Side-chain replacements in a minibinder against a bacterial DUF98 domain-containing protein

The starting design was a helical minibinder of 63 residues that rested its second and third helices against a bacterial DUF98 domain-containing protein. All structures and binding outcomes here were predicted by computation, and none was measured.

Target sequence: MPPDYPVSLSLEKLYGLFGEMSRPDYVPVPAEAVPPPYNHLLVHHQHMTVTMEAFYGGPVALRVLARKRFDSWYARKILLLREQRVVQFGMMRIHLDLCSVEVRSAILREDTPLGHILIQHRVLRYIEPVAYLRLFPDAAMCAWFGLAKPQETYGRLAIIHCDHQPAVELLEIAAPVILPAR

Starting binder sequence: NKMTEEEIKEKFRKAVEKSGDEETLLGAVKLSNQYKRENPGKTEEEVRELRHKMINIFFDAMR

Predicted complex (target, then binder):
């Protein structure tokens, strides 16, 4: 394998796809250092869409903030929302040639979260968590998450393998979870 | 006719033992909604806490 294979996925590479100059401060952490409730949101092999829906108790909607297309690759920045509240920020790069025509068309409609598309089309898939991140949102992310000031949260880098091929590279950052008083 | 919190959790635990897929995880939403309908005096917080306990059951089983 090429020497750069194990280091192909990073927060910096995904942000770089969009020419982003500002990045959240972050520190990689081992899986066991991700605290509740973030460990249940991030430390697993499930789609974040489904995990967010279970955690927040209902469906989430996709909002695409920006997109880029080059050759067979499609990259996007997105939010997932529950009842008009942002619960997740995501960045991804998708190798469209590794997707069927039907899956590719569904992705490019930009109206359905990626996890739903892959489940609905019965894609053989495996989600490989690559890294977990402890981070503080930057100004843009604070605005999306509705934060008056930066607040610690957690995210992950992951690869979705479709039909045994590394079709999707993901950065997924959970909105800070604030539990209501009892 | 009203299921207790423990009966709901046990029903979910049995479902998780049968399958660890996405449909099963979303069963936590379905079962917590059923609990709310059968127990209208429960607060949204109490229903959410039950749902989150079921989510814990799901991920503990995956270890």
């Amino acid at each position: 394998m090429p020497p750069d294979y194990p280091v192909s996925l990073s927060l910096e590479k995904l942000y770089g796809l969009f020419g982003e100059m500002s990045r959240p401060d972050y520190v990689p952490v081992p899986a066991e250092a991700v605290p509740p409730p973030y460990n249940h949101l991030l430390v697993h092999h499930q789609h974040m869409t489904v995990t967010m829906e279970a955690f927040y108790g209902g469906p989430v909607a996709l909002r695409v903030l920006a997109r880029k297309r080059f050759d067979s690759w499609y990259a996007r920045k997105i939010l997932l929302l529950r009842e008009q509240r942002v619960v997740q920020f995501g960045m991804m790069r998708i190798h469209l040639d590794l997707c069927s025509v039907e899956v590719r068309s569904a992705i490019l409609r930009e109206d359905t979260p990626l996890g739903h598309i892959l489940i609905q089309h019965r894609v053989l898939r495996y989600i490989e968590p690559v890294a977990y991140l402890r981070l503080f949102p930057d100004a843009a992310m604070c605005a999306w998450f509705g934060l008056a000031k930066p607040q610690e949260t957690y995210g992950r880098l992951a690869i979705i393998h479709c039909d045994h091929q590394p079709a999707v590279e993901l950065l997924e950052i959970a909105a800070p979870v604030i539990l209501p008083a009892r | 006719n009203k299921m207790t919190e423990e009966e709901i959790k046990e029903k979910f635990r049995k479902a998780v033992e049968k399958s660890g897929d996405e449909e099963t995880l979303l069963g936590a939403v379905k079962l917590s909604n059923q609990y709310k309908r059968e127990n209208p005096g429960k607060t949204e917080e109490e229903v959410r806490e039950l749902r989150h306990k079921m989510i814990n059951i799901f991920f503990d089983a995956m270890r």

From binder helix 2, Glu22, Leu25, Leu26 and Val29 lay along the target between Val50 and Gly57, with Glu22 also reaching target Ile119 and Arg125. From helix 3, Arg51, His52 and Ile55 gathered around target Ala54 and Phe55. Binder Asn56, Phe58 and Phe59 covered the target patch formed by His40, His44 and Gln46, while binder Arg48 met target Pro180.

The first variant changed binder isoleucine 55, which rested against target Ala54, to leucine. Predicted binding was reduced, and the complex could not be modelled with confidence. Since the two side chains are equal in size, the position of the branch probably mattered.

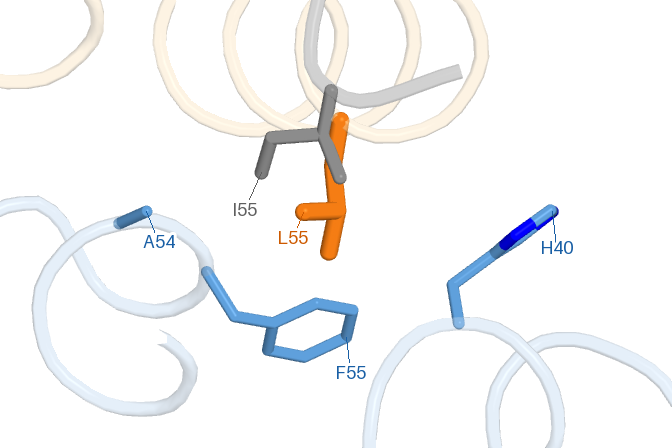
Isoleucine 55 to leucine near target His40, Ala54 and Phe55, with the old side chain gray, the new one orange and target residues blue. These views use one predicted model apiece and draw its polar contacts as dashes; a bond that most other predictions lack is treated as absent in the text.

Replacing isoleucine 55 with alanine shortened the same side chain over target Ala54. This variant scored far below the starting design. It had no reliable placement, and a lone methyl group presumably left too much space unfilled.

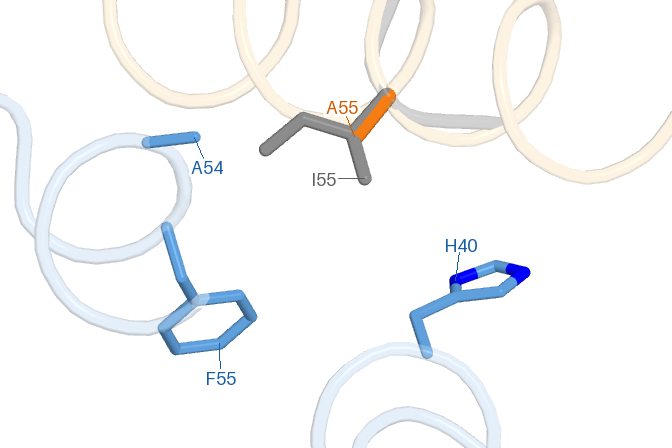
Isoleucine 55 to alanine, overlaid on the starting pose with target His40, Ala54 and Phe55.

In helix 3, asparagine 56, which lay against target His40 and hydrogen-bonded to it, was changed to glutamate. The predicted effect was strongly positive, and the variant became the current lead. Glu56 stayed against His40 without the hydrogen bond, and binder Leu25 gained contact with target Thr51. A carboxylate can suit a histidine neighbour, but these modest shifts did not explain so large a gain.

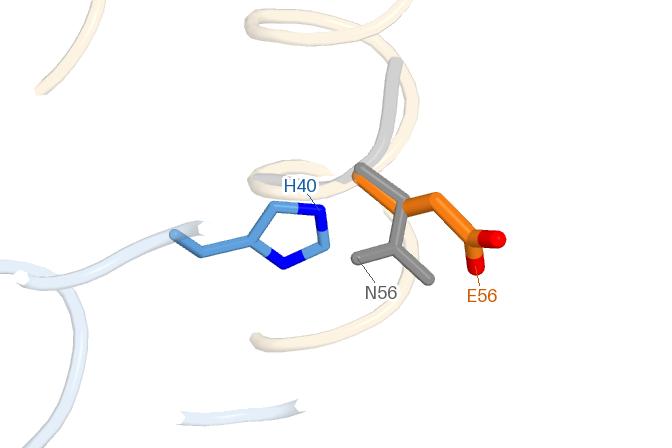
Asparagine 56 to glutamate beside target His40.

The next variant combined leucine 25 to tyrosine with glutamate 56 to serine. The leucine had nestled among target Val50, Thr51 and Ala54, and the glutamate had touched target His40. Predicted binding was greatly reduced, and no dependable arrangement emerged. A bulky phenol may have crowded the leucine's site, although this pairing could not separate the two effects.

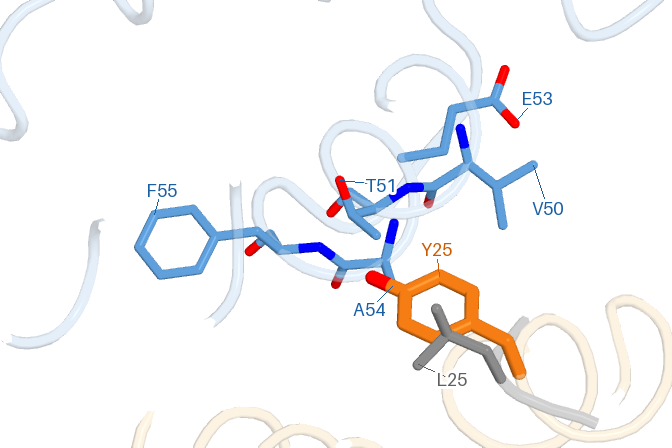
Leucine 25 to tyrosine, overlaid on the lead's pose with target Val50, Thr51, Glu53, Ala54 and Phe55.

Glutamate 22 to methionine was paired with arginine 48 to glutamate. Binder Glu22 had formed a salt bridge with target Arg125 while touching Val50 and Ile119, and binder Arg48 had leaned on target Pro180. The pair was far inferior by the score. Met22 touched target Gln46, Val50 and Ile119, Glu48 made no lasting contact, and binder Leu25 and Ile55 parted from target Thr51 and His40, respectively. The missing salt bridge and the lost hold on Pro180 were both plausible causes.

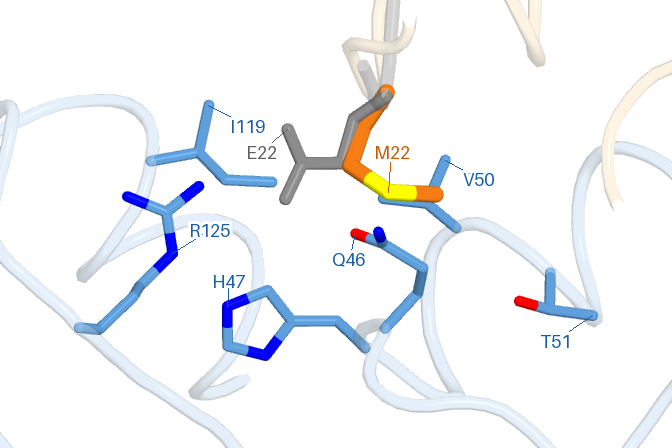
Glutamate 22 to methionine among target Gln46, His47, Val50, Thr51, Ile119 and Arg125.

Binder arginine 51, which hydrogen-bonded to the backbone of target Ala54 and Phe55 and lay against Gly57, was changed to asparagine. This was predicted to impair binding severely, and the binder's position became uncertain. Arginine suits the exposed carbonyls at the end of a helix, and asparagine was probably too short to reach them.

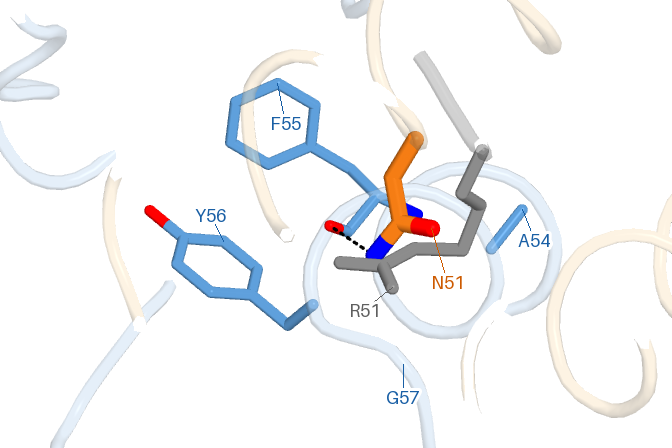
Arginine 51 to asparagine near target Ala54, Phe55, Tyr56 and Gly57.

Another variant carried leucine 26 to valine and phenylalanine 59 to glycine. The leucine had covered target Val50, Glu53 and Ala54, and the phenylalanine had met target His40 and His44. The predicted effect was strongly negative, with no trustworthy model of the complex. Both replacements removed nonpolar surface, and glycine may also have loosened helix 3.

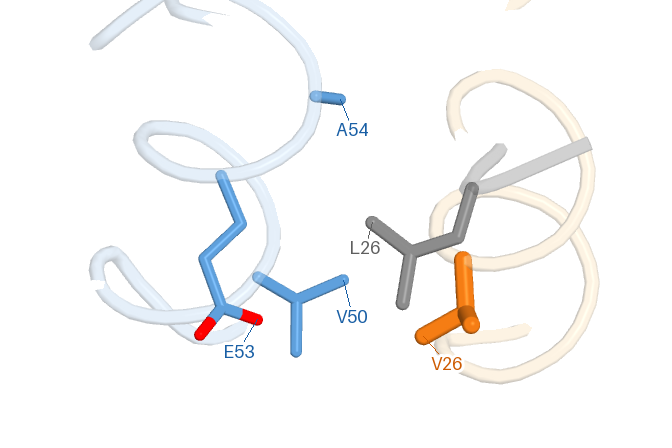
Leucine 26 to valine beside target Val50, Glu53 and Ala54.

Valine 29, in contact with target Ala54 and Gly57, was changed to serine, and phenylalanine 59, against target His40 and His44, to tyrosine. Predicted binding was essentially unchanged, and neither replacement was kept. Binder Ser29 and Asn33 hydrogen-bonded to the backbone of target Gly57, and Tyr59 reached target Gln46 as well as both histidines. These gains may have offset the loss of contact with target Ala54 at binder positions 26 and 29.

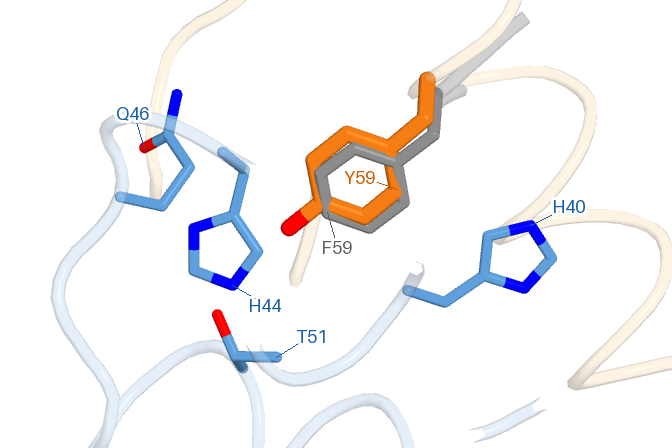
Phenylalanine 59 to tyrosine among target His40, His44, Gln46 and Thr51.

Early in helix 3, glutamate 45, which only grazed target Arg182, was changed to valine. The variant scored above the current lead and took its place. Val45 settled against target Ala181 and Arg182, while binder Arg48 now leaned on target Leu179 and hydrogen-bonded to the backbone of Pro180. A compact nonpolar group apparently seated the target's C-terminal tail better than a flexible acid had.

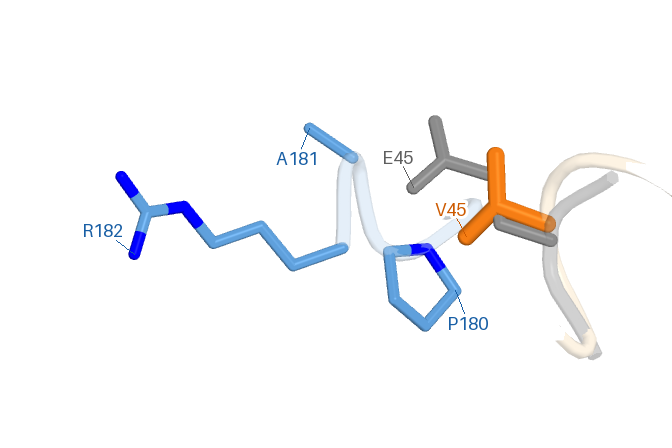
Glutamate 45 to valine near target Pro180, Ala181 and Arg182.

Leucine 26 to tyrosine altered the helix 2 residue lying across target Val50, Glu53 and Ala54. The predicted effect was negative. Of those partners Tyr26 retained only Glu53, and binder Leu25 lost target Thr51, suggesting that the ring fitted this surface less closely.

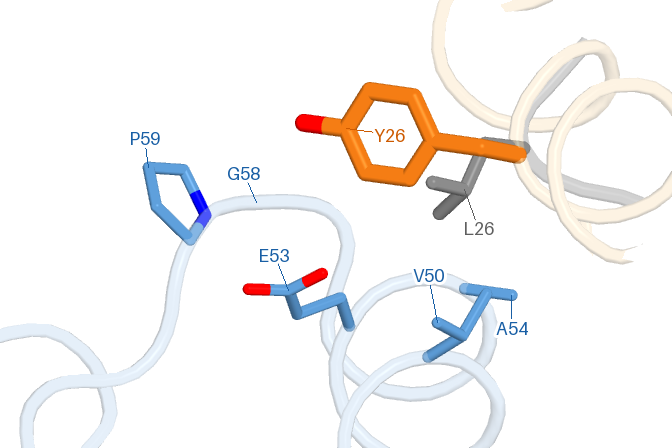
Leucine 26 to tyrosine with target Val50, Glu53, Ala54, Gly58 and Pro59.

Valine 29 to isoleucine was tested with arginine 51 to leucine. The valine had touched target Ala54 and Gly57, and the arginine had bonded to the target backbone at Ala54 and Phe55. The variant scored far below the current lead and could not be placed reliably. Leucine's side chain cannot donate hydrogen bonds, a likely cause, though added bulk at position 29 may have contributed.

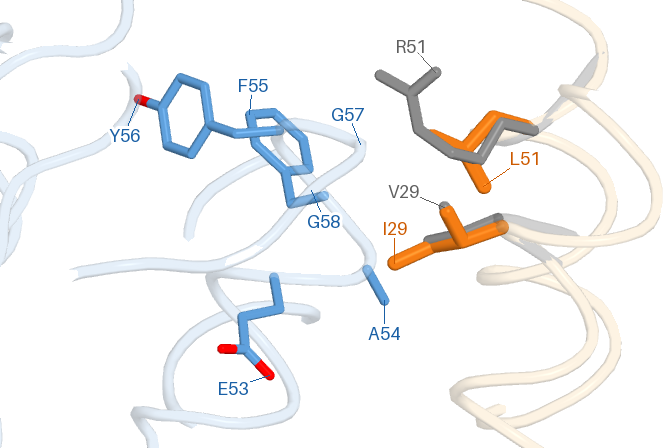
Valine 29 to isoleucine and arginine 51 to leucine, overlaid on the lead's pose with target Glu53 through Gly58.

At the edge of the interface, glycine 20 was changed to leucine and methionine 62 to glutamine. The glycine, in a binder loop, had brushed target Gln46, whereas the methionine, at the end of helix 3, had no consistent partner. Predicted binding was improved, and both replacements passed into the current lead. Leu20 still only brushed Gln46, and Gln62 lightly met the target loop from Val43 to Gln46. Such faint contacts did not explain the gain or show which replacement supplied it.

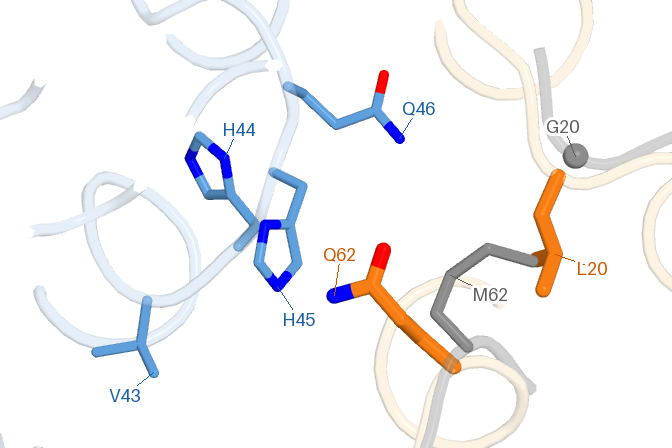
Methionine 62 to glutamine and glycine 20 to leucine near target Val43, His44, His45 and Gln46.

Binder histidine 52, which lay against target Phe55 and hydrogen-bonded to its backbone, was changed to isoleucine. By the score, the result was far inferior. Ile52 still touched Phe55 but lacked the bond. Binder Arg48 also lost its bond to target Pro180, and binder Leu25 and Ile55 slipped from target Thr51 and His40. New contacts, including a salt bridge from binder Glu49 to target Arg182, did not compensate, suggesting that the histidine had helped align the interface.

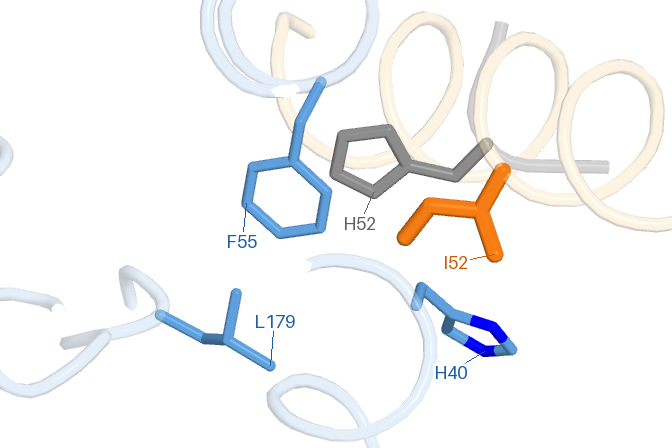
Histidine 52 to isoleucine among target His40, Phe55 and Leu179.

Glutamate 56, the neighbour of target His40, was next changed to serine on its own. The predicted effect was about neutral, and glutamate was retained. Ser56 scarcely reached His40, binder Phe59 gained target Gln46, and binder Leu25 lost target Thr51. A negative charge therefore seemed unnecessary here. The result also pointed to Tyr25 as the likelier liability in the earlier pairing, although the lead had since changed.

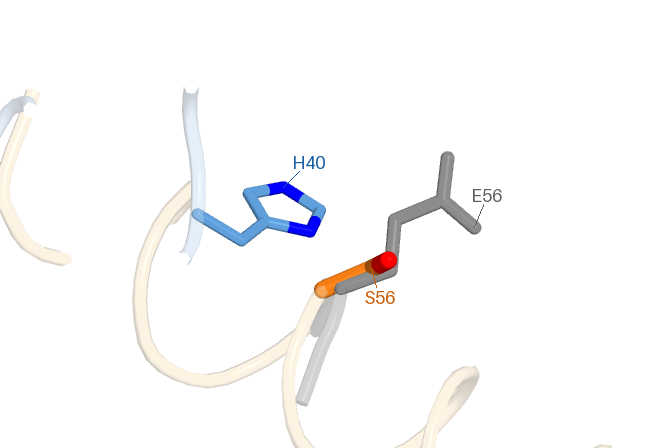
Glutamate 56 to serine beside target His40.

Isoleucine 55 to valine was combined with phenylalanine 58 to leucine. In the current lead, the isoleucine touched target His40 and Ala54, while the phenylalanine only skimmed target Gln46. Predicted binding was sharply reduced, and the docking became uncertain. Trimming Ile55 was a plausible cause given its earlier sensitivity, but loss of the ring could not be excluded.

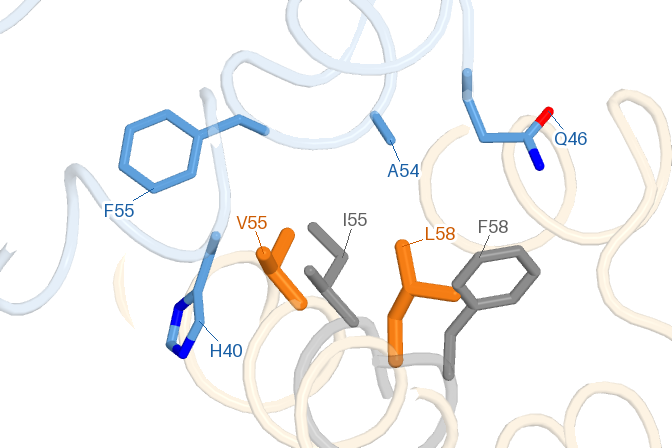
Isoleucine 55 to valine and phenylalanine 58 to leucine, overlaid on the lead's pose with target His40, Gln46, Ala54 and Phe55.

Aspartate 21, a binder loop residue in marginal contact with target Gln46, was changed to threonine, and leucine 26, over target Val50, Glu53 and Ala54, to arginine. Together they were predicted to impair binding greatly. Thr21 had no stable partner, and Arg26 only grazed target Val50, Glu53, His116 and Ile119. Target Thr51 now met binder Phe59 instead of Leu25. Arginine formed no salt bridge with Glu53, so it probably gave up the leucine's close fit for little return, though Thr21 may have shared the blame.

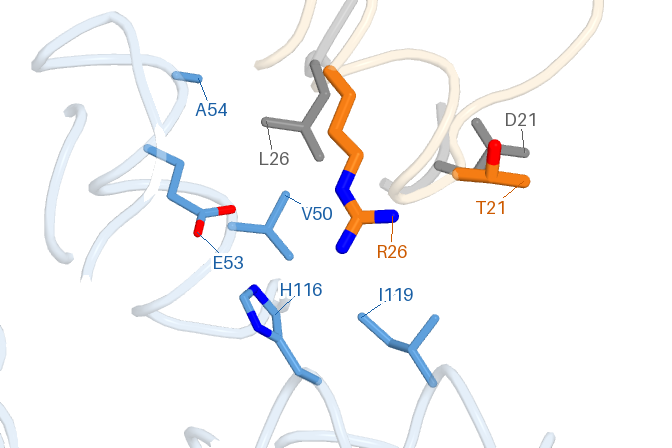
Leucine 26 to arginine and aspartate 21 to threonine with target Val50, Glu53, Ala54, His116 and Ile119.

Arginine 51 to isoleucine revisited the binder residue bonded to the backbone of target Ala54 and Phe55. The variant scored far below the current lead and yielded no convincing complex. As with asparagine and leucine, the likely problem was the absence of a long hydrogen-bond donor.

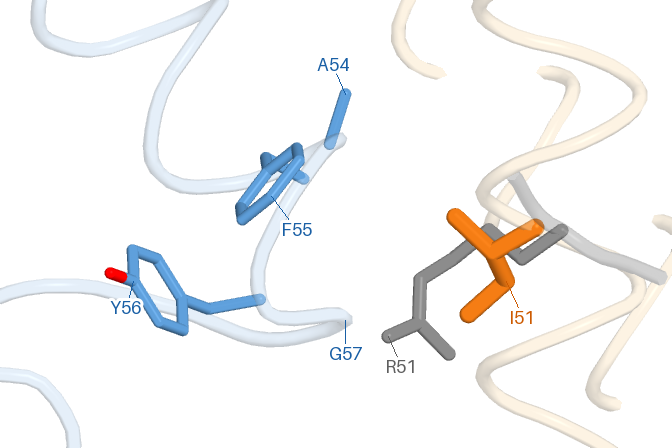
Arginine 51 to isoleucine near target Ala54, Phe55, Tyr56 and Gly57.

Leucine 26, spanning target Val50, Glu53 and Ala54, was changed to glutamate. The predicted effect was strongly negative. Glu26 sat close to the like charge of target Glu53, and target Thr51 again exchanged binder Leu25 for Phe59. Repulsion probably compounded the loss of nonpolar contact.

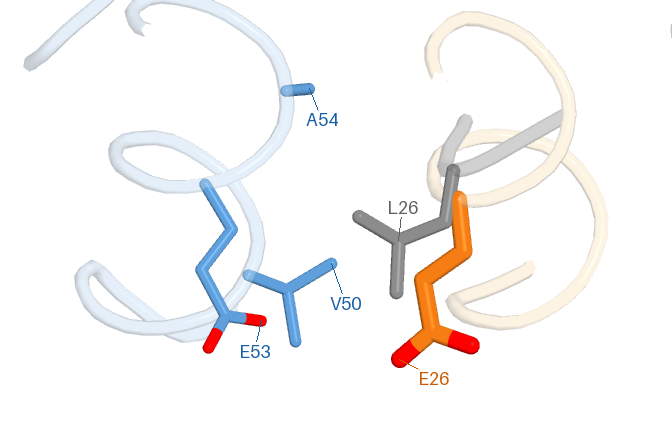
Leucine 26 to glutamate beside target Val50, Glu53 and Ala54.

The best design overall carried asparagine 56 to glutamate, glutamate 45 to valine, glycine 20 to leucine and methionine 62 to glutamine. It scored far above the starting design, and its interface was predicted with confidence.

Final binder sequence: NKMTEEEIKEKFRKAVEKSLDEETLLGAVKLSNQYKRENPGKTEVEVRELRHKMIEIFFDAQR

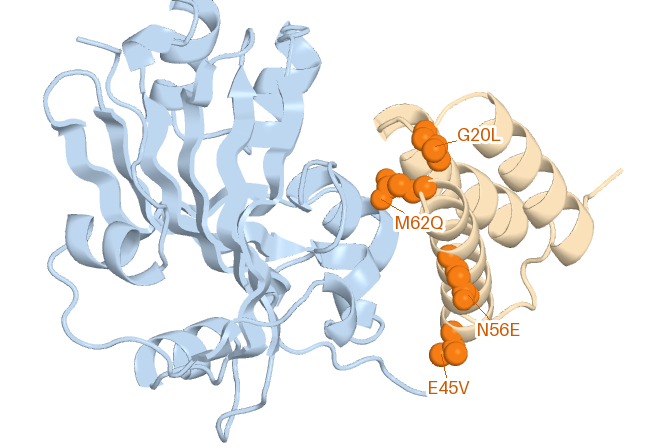
The whole final complex, with the target pale blue, the binder pale orange and side chains that differ from the start as orange spheres.

The predictions favored a binder that covered the target from Val50 to Ala54 with closely fitting aliphatic side chains, namely leucine at 25 and 26 and isoleucine at 55. They also favored hydrogen bonds from binder Arg51 and His52 to the target backbone at the end of that helix. Valine at 45, alongside Arg48, suited the target's tail, and glutamate at 56 was preferred to asparagine beside target His40, with serine doing about as well as glutamate. Support for binder Glu22 opposite target Arg125, for an aromatic ring at 59 against target His40 and His44, and for binder Leu20 and Gln62 came only from paired replacements. The predictions argued against shrinking or reshaping Ile55, removing the backbone bonds made by positions 51 and 52, and placing a charge or a large ring at 26.